Side-chain swaps in a minibinder against a Nocardia DUF4279 protein

The target was a DUF4279 domain-containing protein from Nocardia cyriacigeorgica, possibly just one domain of it. Its site comprised several strands and neighboring loops, one near the C terminus.

Target sequence: MEARMRYDQGVSQAQDASGELFNFSERQWNSIEVSLTLSHRDLDPDSVSDLLGLTPTRSARPGTAIMSSDGIWAIDFHGQDPQDNPLEMAVSSIRDHLPKIKQLISFGVSAQLSIYGHVQDGSTLHLSTNEIASLAEMSIPIVFVPNANER

The starting binder had 63 residues and three helices, with a proline-rich loop between the second and third: MTIEEVEEKLDVLENIPDEEKVREKIKPFFANPPPFPGTKEFKIWKKEVIEYLKKRLEELKSQ

Structure prediction before any mutation:
Amino acid sequence: MEARMRYDQGVSQAQDASGELFNFSERQWNSIEVSLTLSHRDLDPDSVSDLLGLTPTRSARPGTAIMSSDGIWAIDFHGQDPQDNPLEMAVSSIRDHLPKIKQLISFGVSAQLSIYGHVQDGSTLHLSTNEIASLAEMSIPIVFVPNANER
Amino acid sequence: MTIEEVEEKLDVLENIPDEEKVREKIKPFFANPPPFPGTKEFKIWKKEVIEYLKKRLEELKSQ
């Protein structure tokens, strides 16, 4: 019961009937968007798409992105439905393509996994043990980017 | 970017009042996704991007 007691601040009692060990509805980040971004001064996004066999959601040839001179290849993961887990979607996709992503990194491509959230007071982000293990295996920098409501 | 591309992006940022629609329309052109609408970060981001694009437009028109 440790996690429930740790987060009693703003605790929700809306427990579903599943009985799974917890966790209770602590306030979580309201909106989660996870982005894998690959960048390099000379990155050709079409070549990255061909190598990975993936279609990016954002891409730019060098010199064409707003406020960046790098070539960019990026996939954004966000939920279509309330049950979607963007972090699990991103982790699963990256794991399936990790050898090729690591190959790109070995050629000097910068890789970053960014976790954006719309946050409110006392909200938390929860990571499963499988997600933590997958993040560790990737060895890709992870950046948490909370966005706060206007006052 | 061309003059026309810069003008199109400025039009989206300045003339569409639905902030989520703005975010989705312009998101593909950034290395990092724009902040979420209704946040302090979005407000700051929007101001900075408009200033950048206006400066870029002036540079392109003077070439």

All structures and binding changes came from computation, not experiment. Every swap was made in the binder, on the best design so far.

Mutant 1 combined p.Pro28Ile, p.Phe29Tyr, p.Thr39Asp and p.Tyr52Glu. On the target, Pro28 had grazed Arg58, Phe29 had lain against Ile66, Thr39 against His118, Asn147 and Ala148, and Tyr52 against Ile66 and Met67. Predicted affinity decreased sharply, and no reliable complex emerged. Glutamate beside two hydrophobic side chains was a plausible cause, as was aspartate near target Glu150.

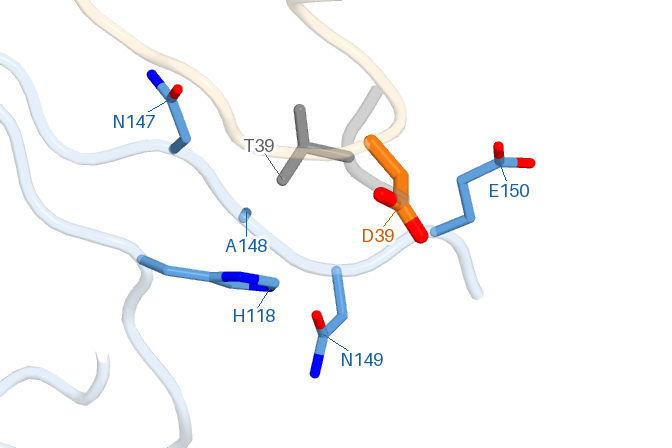
The p.Thr39Asp swap, laid onto the earlier pose near target His118 and Asn147 to Glu150, with the old side chain gray, the new orange and target residues blue. Here and below, any dashes link polar atoms that lie close in one sampled model; the text counts only contacts that most of the models share.

Mutant 2 carried p.Asn32Glu and p.Glu41Asp. Asn32 had only brushed target Arg58, Gln112 and Tyr116, while Glu41 had rested on target Asn147 and hydrogen-bonded to the Ala148 backbone. Predicted affinity was essentially unchanged. Both replacements kept those contacts, suggesting that the shorter acid still reached far enough.

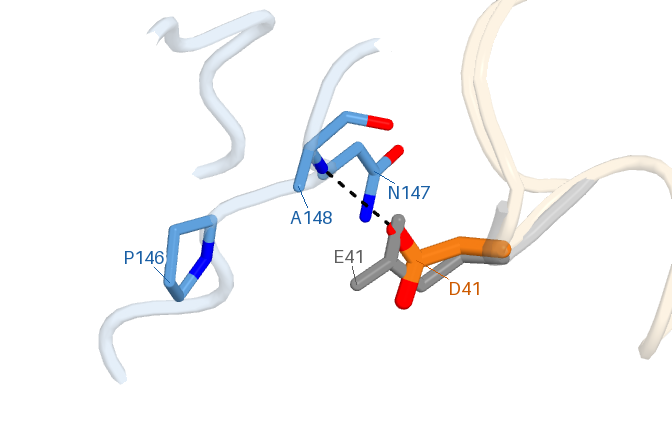
The p.Glu41Asp swap beside target Pro146, Asn147 and Ala148.

Mutant 3 paired p.Met1Asp with p.Arg23Asn. Met1 had touched target Ile66, and Arg23 had formed a salt bridge with target Glu33. The pair was computed to be unfavorable. Asp1 merely skimmed target Thr64, Asn23 made no lasting contact, and binder Lys27 also lost its bridge to Glu33. Leaving that acid without its positive partners probably contributed.

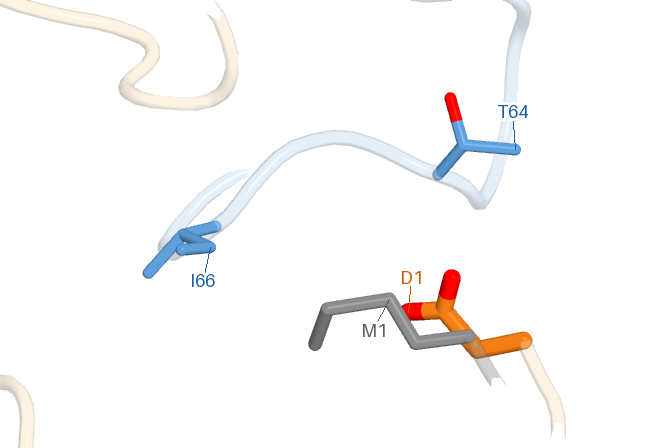
The p.Met1Asp swap near target Thr64 and Ile66.

Mutant 4 introduced p.Met1Phe, p.Arg23Lys, p.Pro33Arg and p.Phe36Asn. Met1 and Arg23 had met target Ile66 and Glu33, respectively. Pro33 had sat on target Ser35 and Tyr116, and Phe36 had covered a broad patch including Tyr116, Gly117, His118 and Asn147. Predicted affinity fell steeply, with no dependable pose. Small, polar asparagine probably could not replace the phenyl ring, and arginine would have loosened the loop.

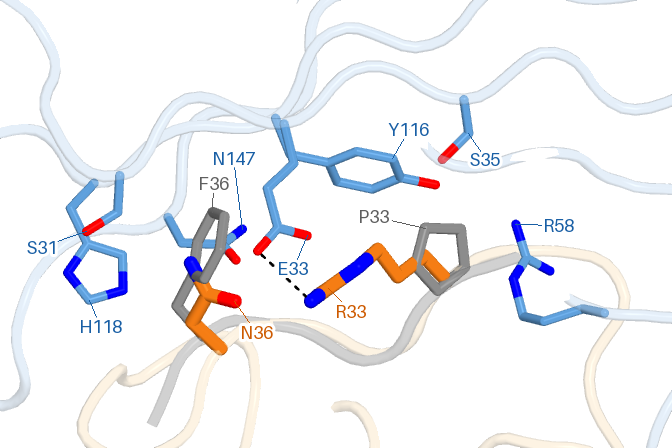
The p.Phe36Asn and p.Pro33Arg swaps among target Glu33, Ser35, Arg58, Tyr116, His118 and Asn147.

Mutant 5 contained p.Asn32Tyr and p.Pro35Thr. Asn32 had lain at the fringe of target Arg58, Gln112 and Tyr116, and Pro35 at the fringe of Asn147. The combination was computed to be strongly unfavorable, and its placement was uncertain. Such faint contacts did not explain this; a crowding ring or lost proline rigidity may have distorted the loop.

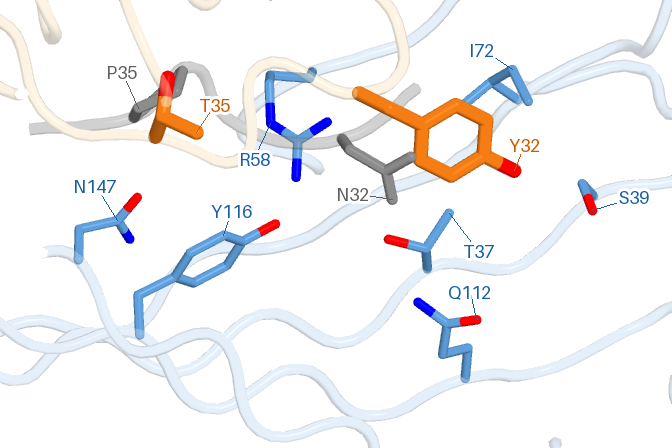
The p.Asn32Tyr and p.Pro35Thr swaps near target Arg58, Gln112, Tyr116 and Asn147.

Mutant 6 made the swaps p.Phe29Lys and p.Glu41Lys. Phe29 had engaged target Ile66 through both packing and a backbone hydrogen bond, and Glu41 had met target Asn147 and Ala148. Predicted affinity decreased. Lys29 kept the backbone bond but lost the packing, while Lys41 lay on target Val145 and Asn147 without bonding to Ala148. Reduced hydrophobic cover for Ile66, which binder Met1 also left, was a likely cost.

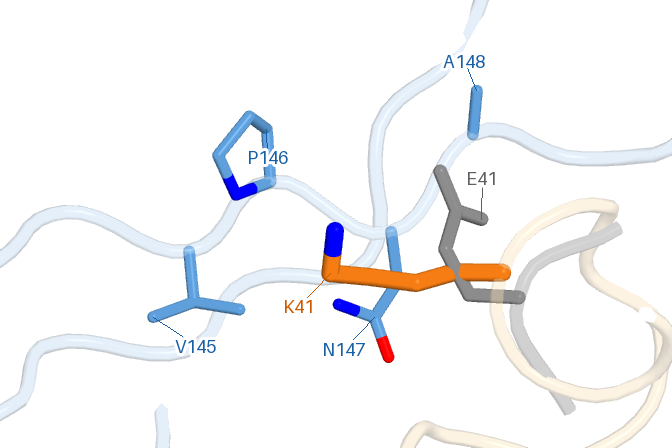
The p.Glu41Lys swap alongside target Val145 to Ala148.

Mutant 7 brought together p.Lys9Arg, p.Phe29Trp, p.Trp45Phe and p.Val49Ala. Lys9 and Phe29 had rested on target Ile66, Val49 had grazed Ile66 and Met67, and Trp45 had lacked a steady partner. Predicted affinity increased, making this the best design so far. Arg9 hydrogen-bonded to the target Thr64 backbone, and Trp29 preserved both kinds of contact with Ile66. Binder Phe30, Phe45 and Ala49 now enclosed target Met67, although Met1 and Ile26 left Ile66. Smaller side chains in the third helix may have made room for the methionine, but no swap was tested alone.

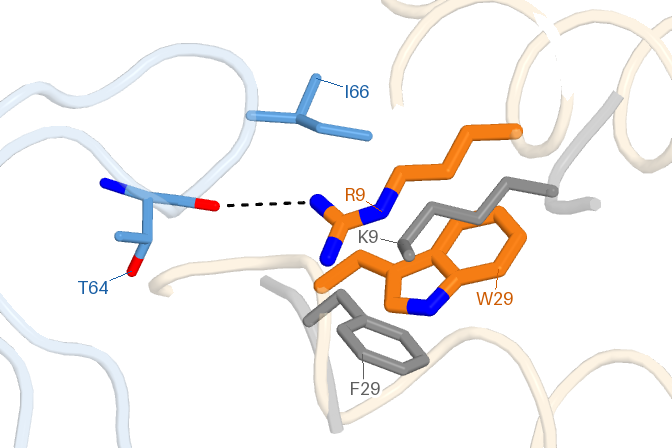
The p.Phe29Trp and p.Lys9Arg swaps beside target Thr64 and Ile66.

Mutant 8 comprised p.Lys27Arg, p.Phe30Tyr, p.Phe36Met and p.Glu48Arg. Lys27 had bridged to target Glu33, Phe30 had contacted Arg58, Ile66 and Met67, Phe36 had covered the Tyr116 to His118 patch, and Glu48 had brushed Met67. A large decrease in affinity was predicted, and no credible binding mode remained. As in mutant 4, suspicion fell on removing Phe36, whose flat ring a flexible methionine would imitate poorly.

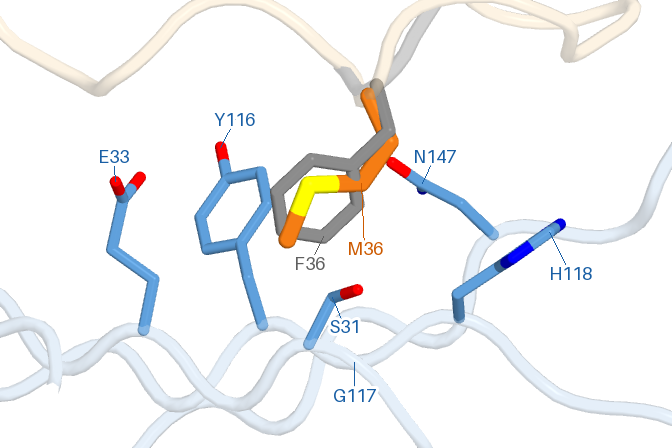
The p.Phe36Met swap near target Ser31, Glu33, Tyr116 to His118 and Asn147.

Mutant 9 joined p.Glu19Ser and p.Tyr52Trp. Glu19 had made no lasting target contact, whereas Tyr52 had leaned on target Ile66 and Met67. The pair was computed to be favorable and became the best design so far. Trp52 kept both partners, binder Arg9 gained packing against Ile66, and binder Asn32 hydrogen-bonded to target Gln112. With Ser19 still out of contact, the broader indole ring on the hydrophobic pair was the likelier explanation.

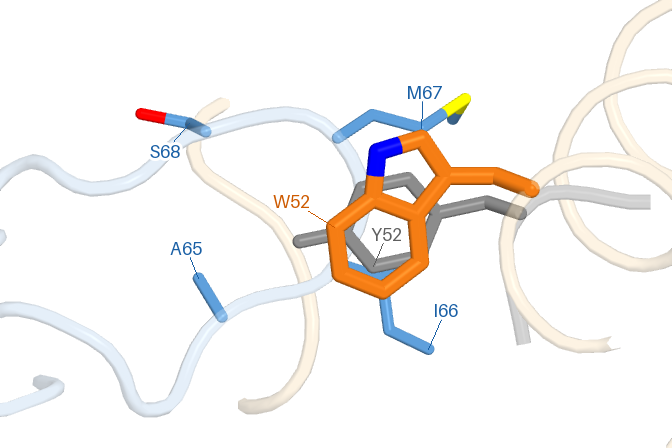
The p.Tyr52Trp swap beside target Ala65, Ile66, Met67 and Ser68.

Mutant 10 carried p.Lys21Glu and p.Phe42Tyr, at positions with no steady hold on the target. Predicted affinity stayed about level. Neither new residue engaged the target, which probably explained why even a charge reversal was tolerated.

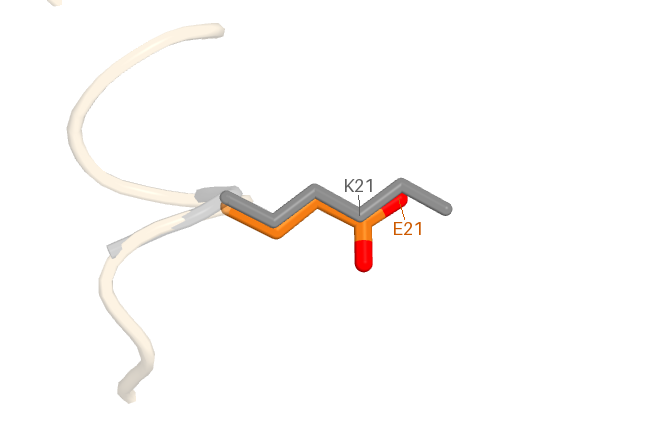
The p.Lys21Glu swap, with no target residue close enough to draw.

Mutant 11 combined p.Pro28Leu, p.Asn32Phe, p.Pro35Ala and p.Glu41Tyr. Asn32 had hydrogen-bonded to target Gln112 and Glu41 to Ala148, while the prolines had touched the target only lightly. Predicted affinity dropped markedly. Leu28 lay on target Arg58, Phe32 on Met67 and Tyr41 on Asn147, and Ala35 barely reached Asn147. Both hydrogen bonds vanished, along with those from the backbones of binder Pro33 and Lys40. Echoing mutant 5, an aromatic at 32 and loss of Pro35 may have unsettled the loop.

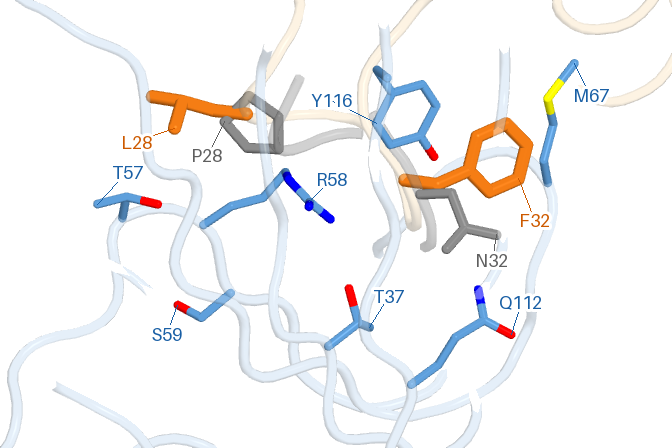
The p.Asn32Phe and p.Pro28Leu swaps near target Arg58, Met67, Gln112 and Tyr116.

Mutant 12 paired p.Glu24Lys with p.Leu53Met. Glu24 had sat near the like-charged target Glu33, and Leu53 had touched target Ile66. The result was computed to be unfavorable. Lys24 found no partner, and Met53 stayed on Ile66. Binder Arg9 lost its packing on Ile66 and Asn32 its bond to target Gln112, which may have outweighed any relief of repulsion, though the cause was unclear.

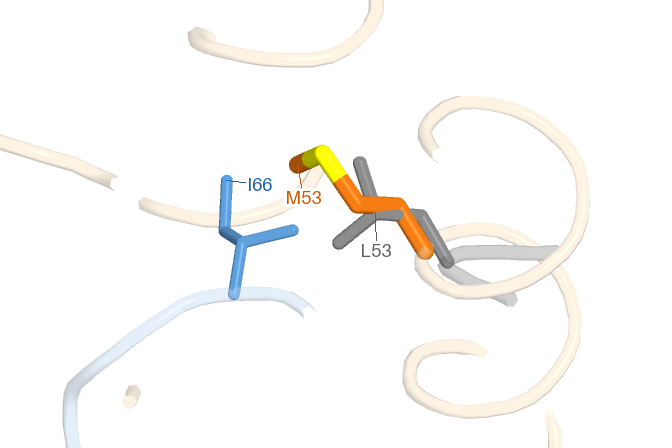
The p.Leu53Met swap next to target Ile66.

Mutant 13 introduced p.Glu24Arg, p.Pro33Trp, p.Phe36Tyr and p.Glu41Tyr. On the target, Glu24 had neighbored Glu33, Pro33 had fitted against Ser35, Arg58 and Tyr116, Phe36 had covered its broad patch, and Glu41 had met Asn147 and Ala148. Predicted affinity decreased, and the binder shifted. Trp33 moved onto target Ile66 and Met67, Tyr36 only grazed Glu33, Tyr41 bonded to His118, and Arg24 touched nothing steadily. The salt bridges to Glu33 disappeared. The enlarged loop residues probably no longer fitted their original places.

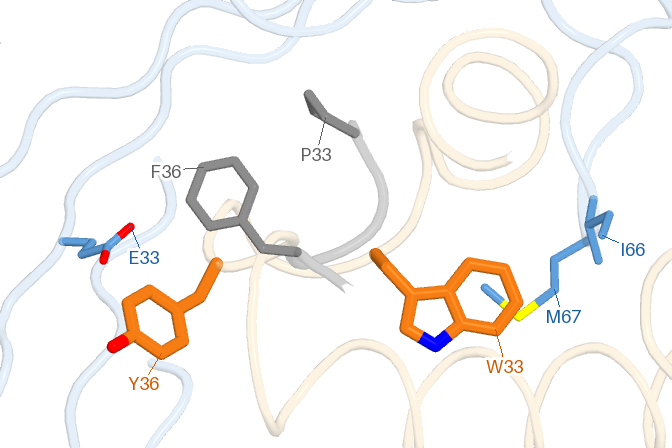
The p.Phe36Tyr and p.Pro33Trp swaps near target Glu33, Ile66 and Met67, with the old binder laid onto the new pose.

Mutant 14 contained p.Pro28Phe, p.Asn32Asp, p.Pro33Tyr and p.Trp52Val. Pro28 had skimmed target Arg58, Asn32 had bonded to Gln112, Pro33 had nestled against Ser35, Arg58 and Tyr116, and Trp52 had covered Ile66 and Met67. The set was computed to be highly unfavorable. Phe28 remained peripheral, Asp32 lost the Gln112 bond, and Tyr33 reached toward target Asp76 and His78. Val52 kept its partners but offered less surface. Thinner hydrophobic cover and an altered loop plausibly both contributed.

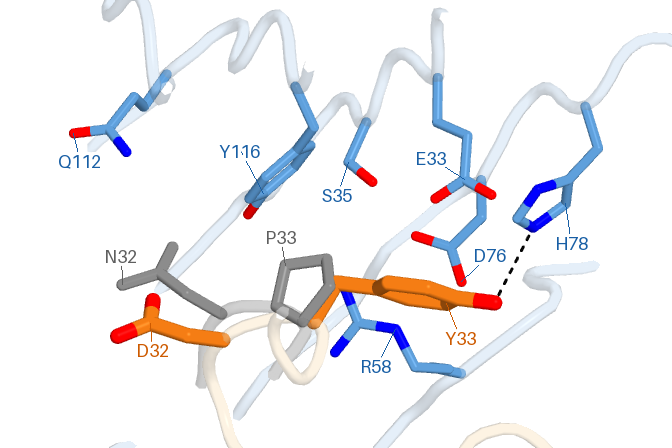
The p.Pro33Tyr and p.Asn32Asp swaps among target Arg58, Asp76, His78, Gln112 and Tyr116.

Mutant 15 made the swaps p.Glu7Lys and p.Ile16Ser, where neither original residue had a persistent target contact. No appreciable change in affinity was predicted. The replacements likewise stayed clear, presumably leaving the interface undisturbed.

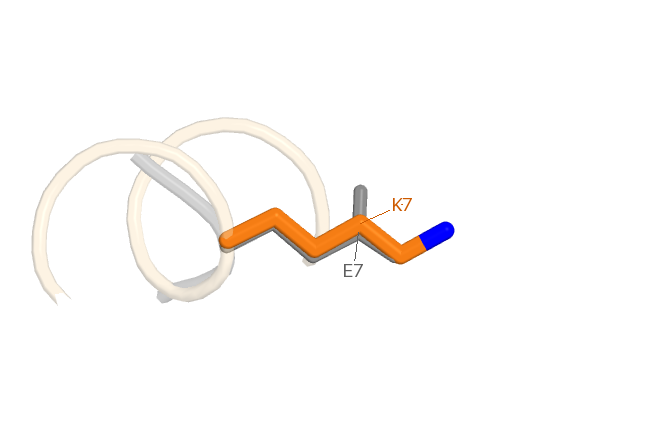
The p.Glu7Lys swap, with no target residue within drawing range.

Mutant 16 carried p.Phe30Tyr and p.Glu41Arg. Phe30 had packed against target Ile66 and Met67 while its backbone bonded to Arg58, and Glu41 had met target Asn147 and Ala148. Predicted affinity held roughly steady. Tyr30 preserved those contacts, making it an unlikely sole cause of mutant 8's result. Arg41 lay along target Val145 to Asn147 and bonded to the Pro146 backbone, apparently an even trade.

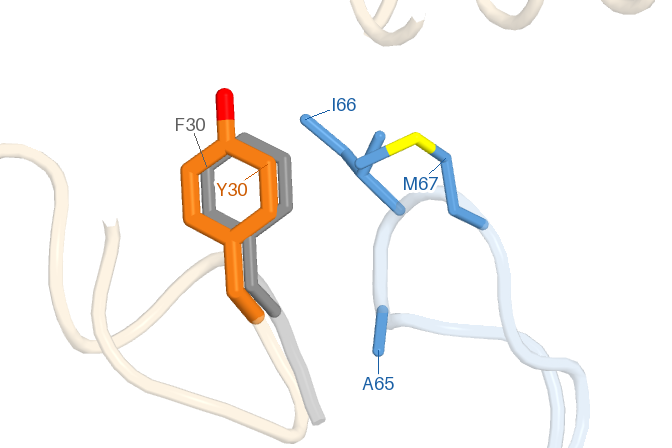
The p.Phe30Tyr swap beside target Ala65, Ile66 and Met67.

The best design overall was mutant 9, carrying p.Lys9Arg, p.Glu19Ser, p.Phe29Trp, p.Trp45Phe, p.Val49Ala and p.Tyr52Trp. Its interface was modelled confidently, and its predicted affinity was far above that of the start.

Final sequence: MTIEEVEERLDVLENIPDSEKVREKIKPWFANPPPFPGTKEFKIFKKEAIEWLKKRLEELKSQ

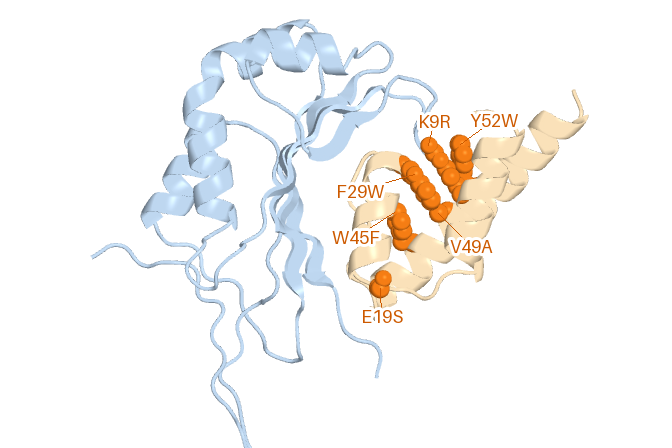
The whole final complex, with the target pale blue, the binder pale orange and side chains differing from the start as orange spheres.

The predictions favored a hydrophobic cradle for target Ile66 and Met67: aromatics at binder positions 29, 30 and 52, supported by Phe45, Ala49 and Leu53, with Arg9 reaching the target Thr64 backbone. They also favored keeping binder Phe36 on target Tyr116 to His118, the loop's Pro33 and Pro35, and Asn32 beside target Gln112. Positive side chains at binder 23 and 27 complemented target Glu33, while binder Gly38 to Lys43 held target Asn147 to Glu150 through backbone bonds and a salt bridge from Lys43.

Binder position 41 accepted aspartate or arginine, and positions 7, 16, 21 and 42 tolerated the swaps tried. The predictions argued against charge at binder 29 or 52, aromatics at 32 or 33, positive residues at 24, and replacing Pro28, Pro35 or Phe36. Because swaps always came in groups, each of these preferences remained an inference.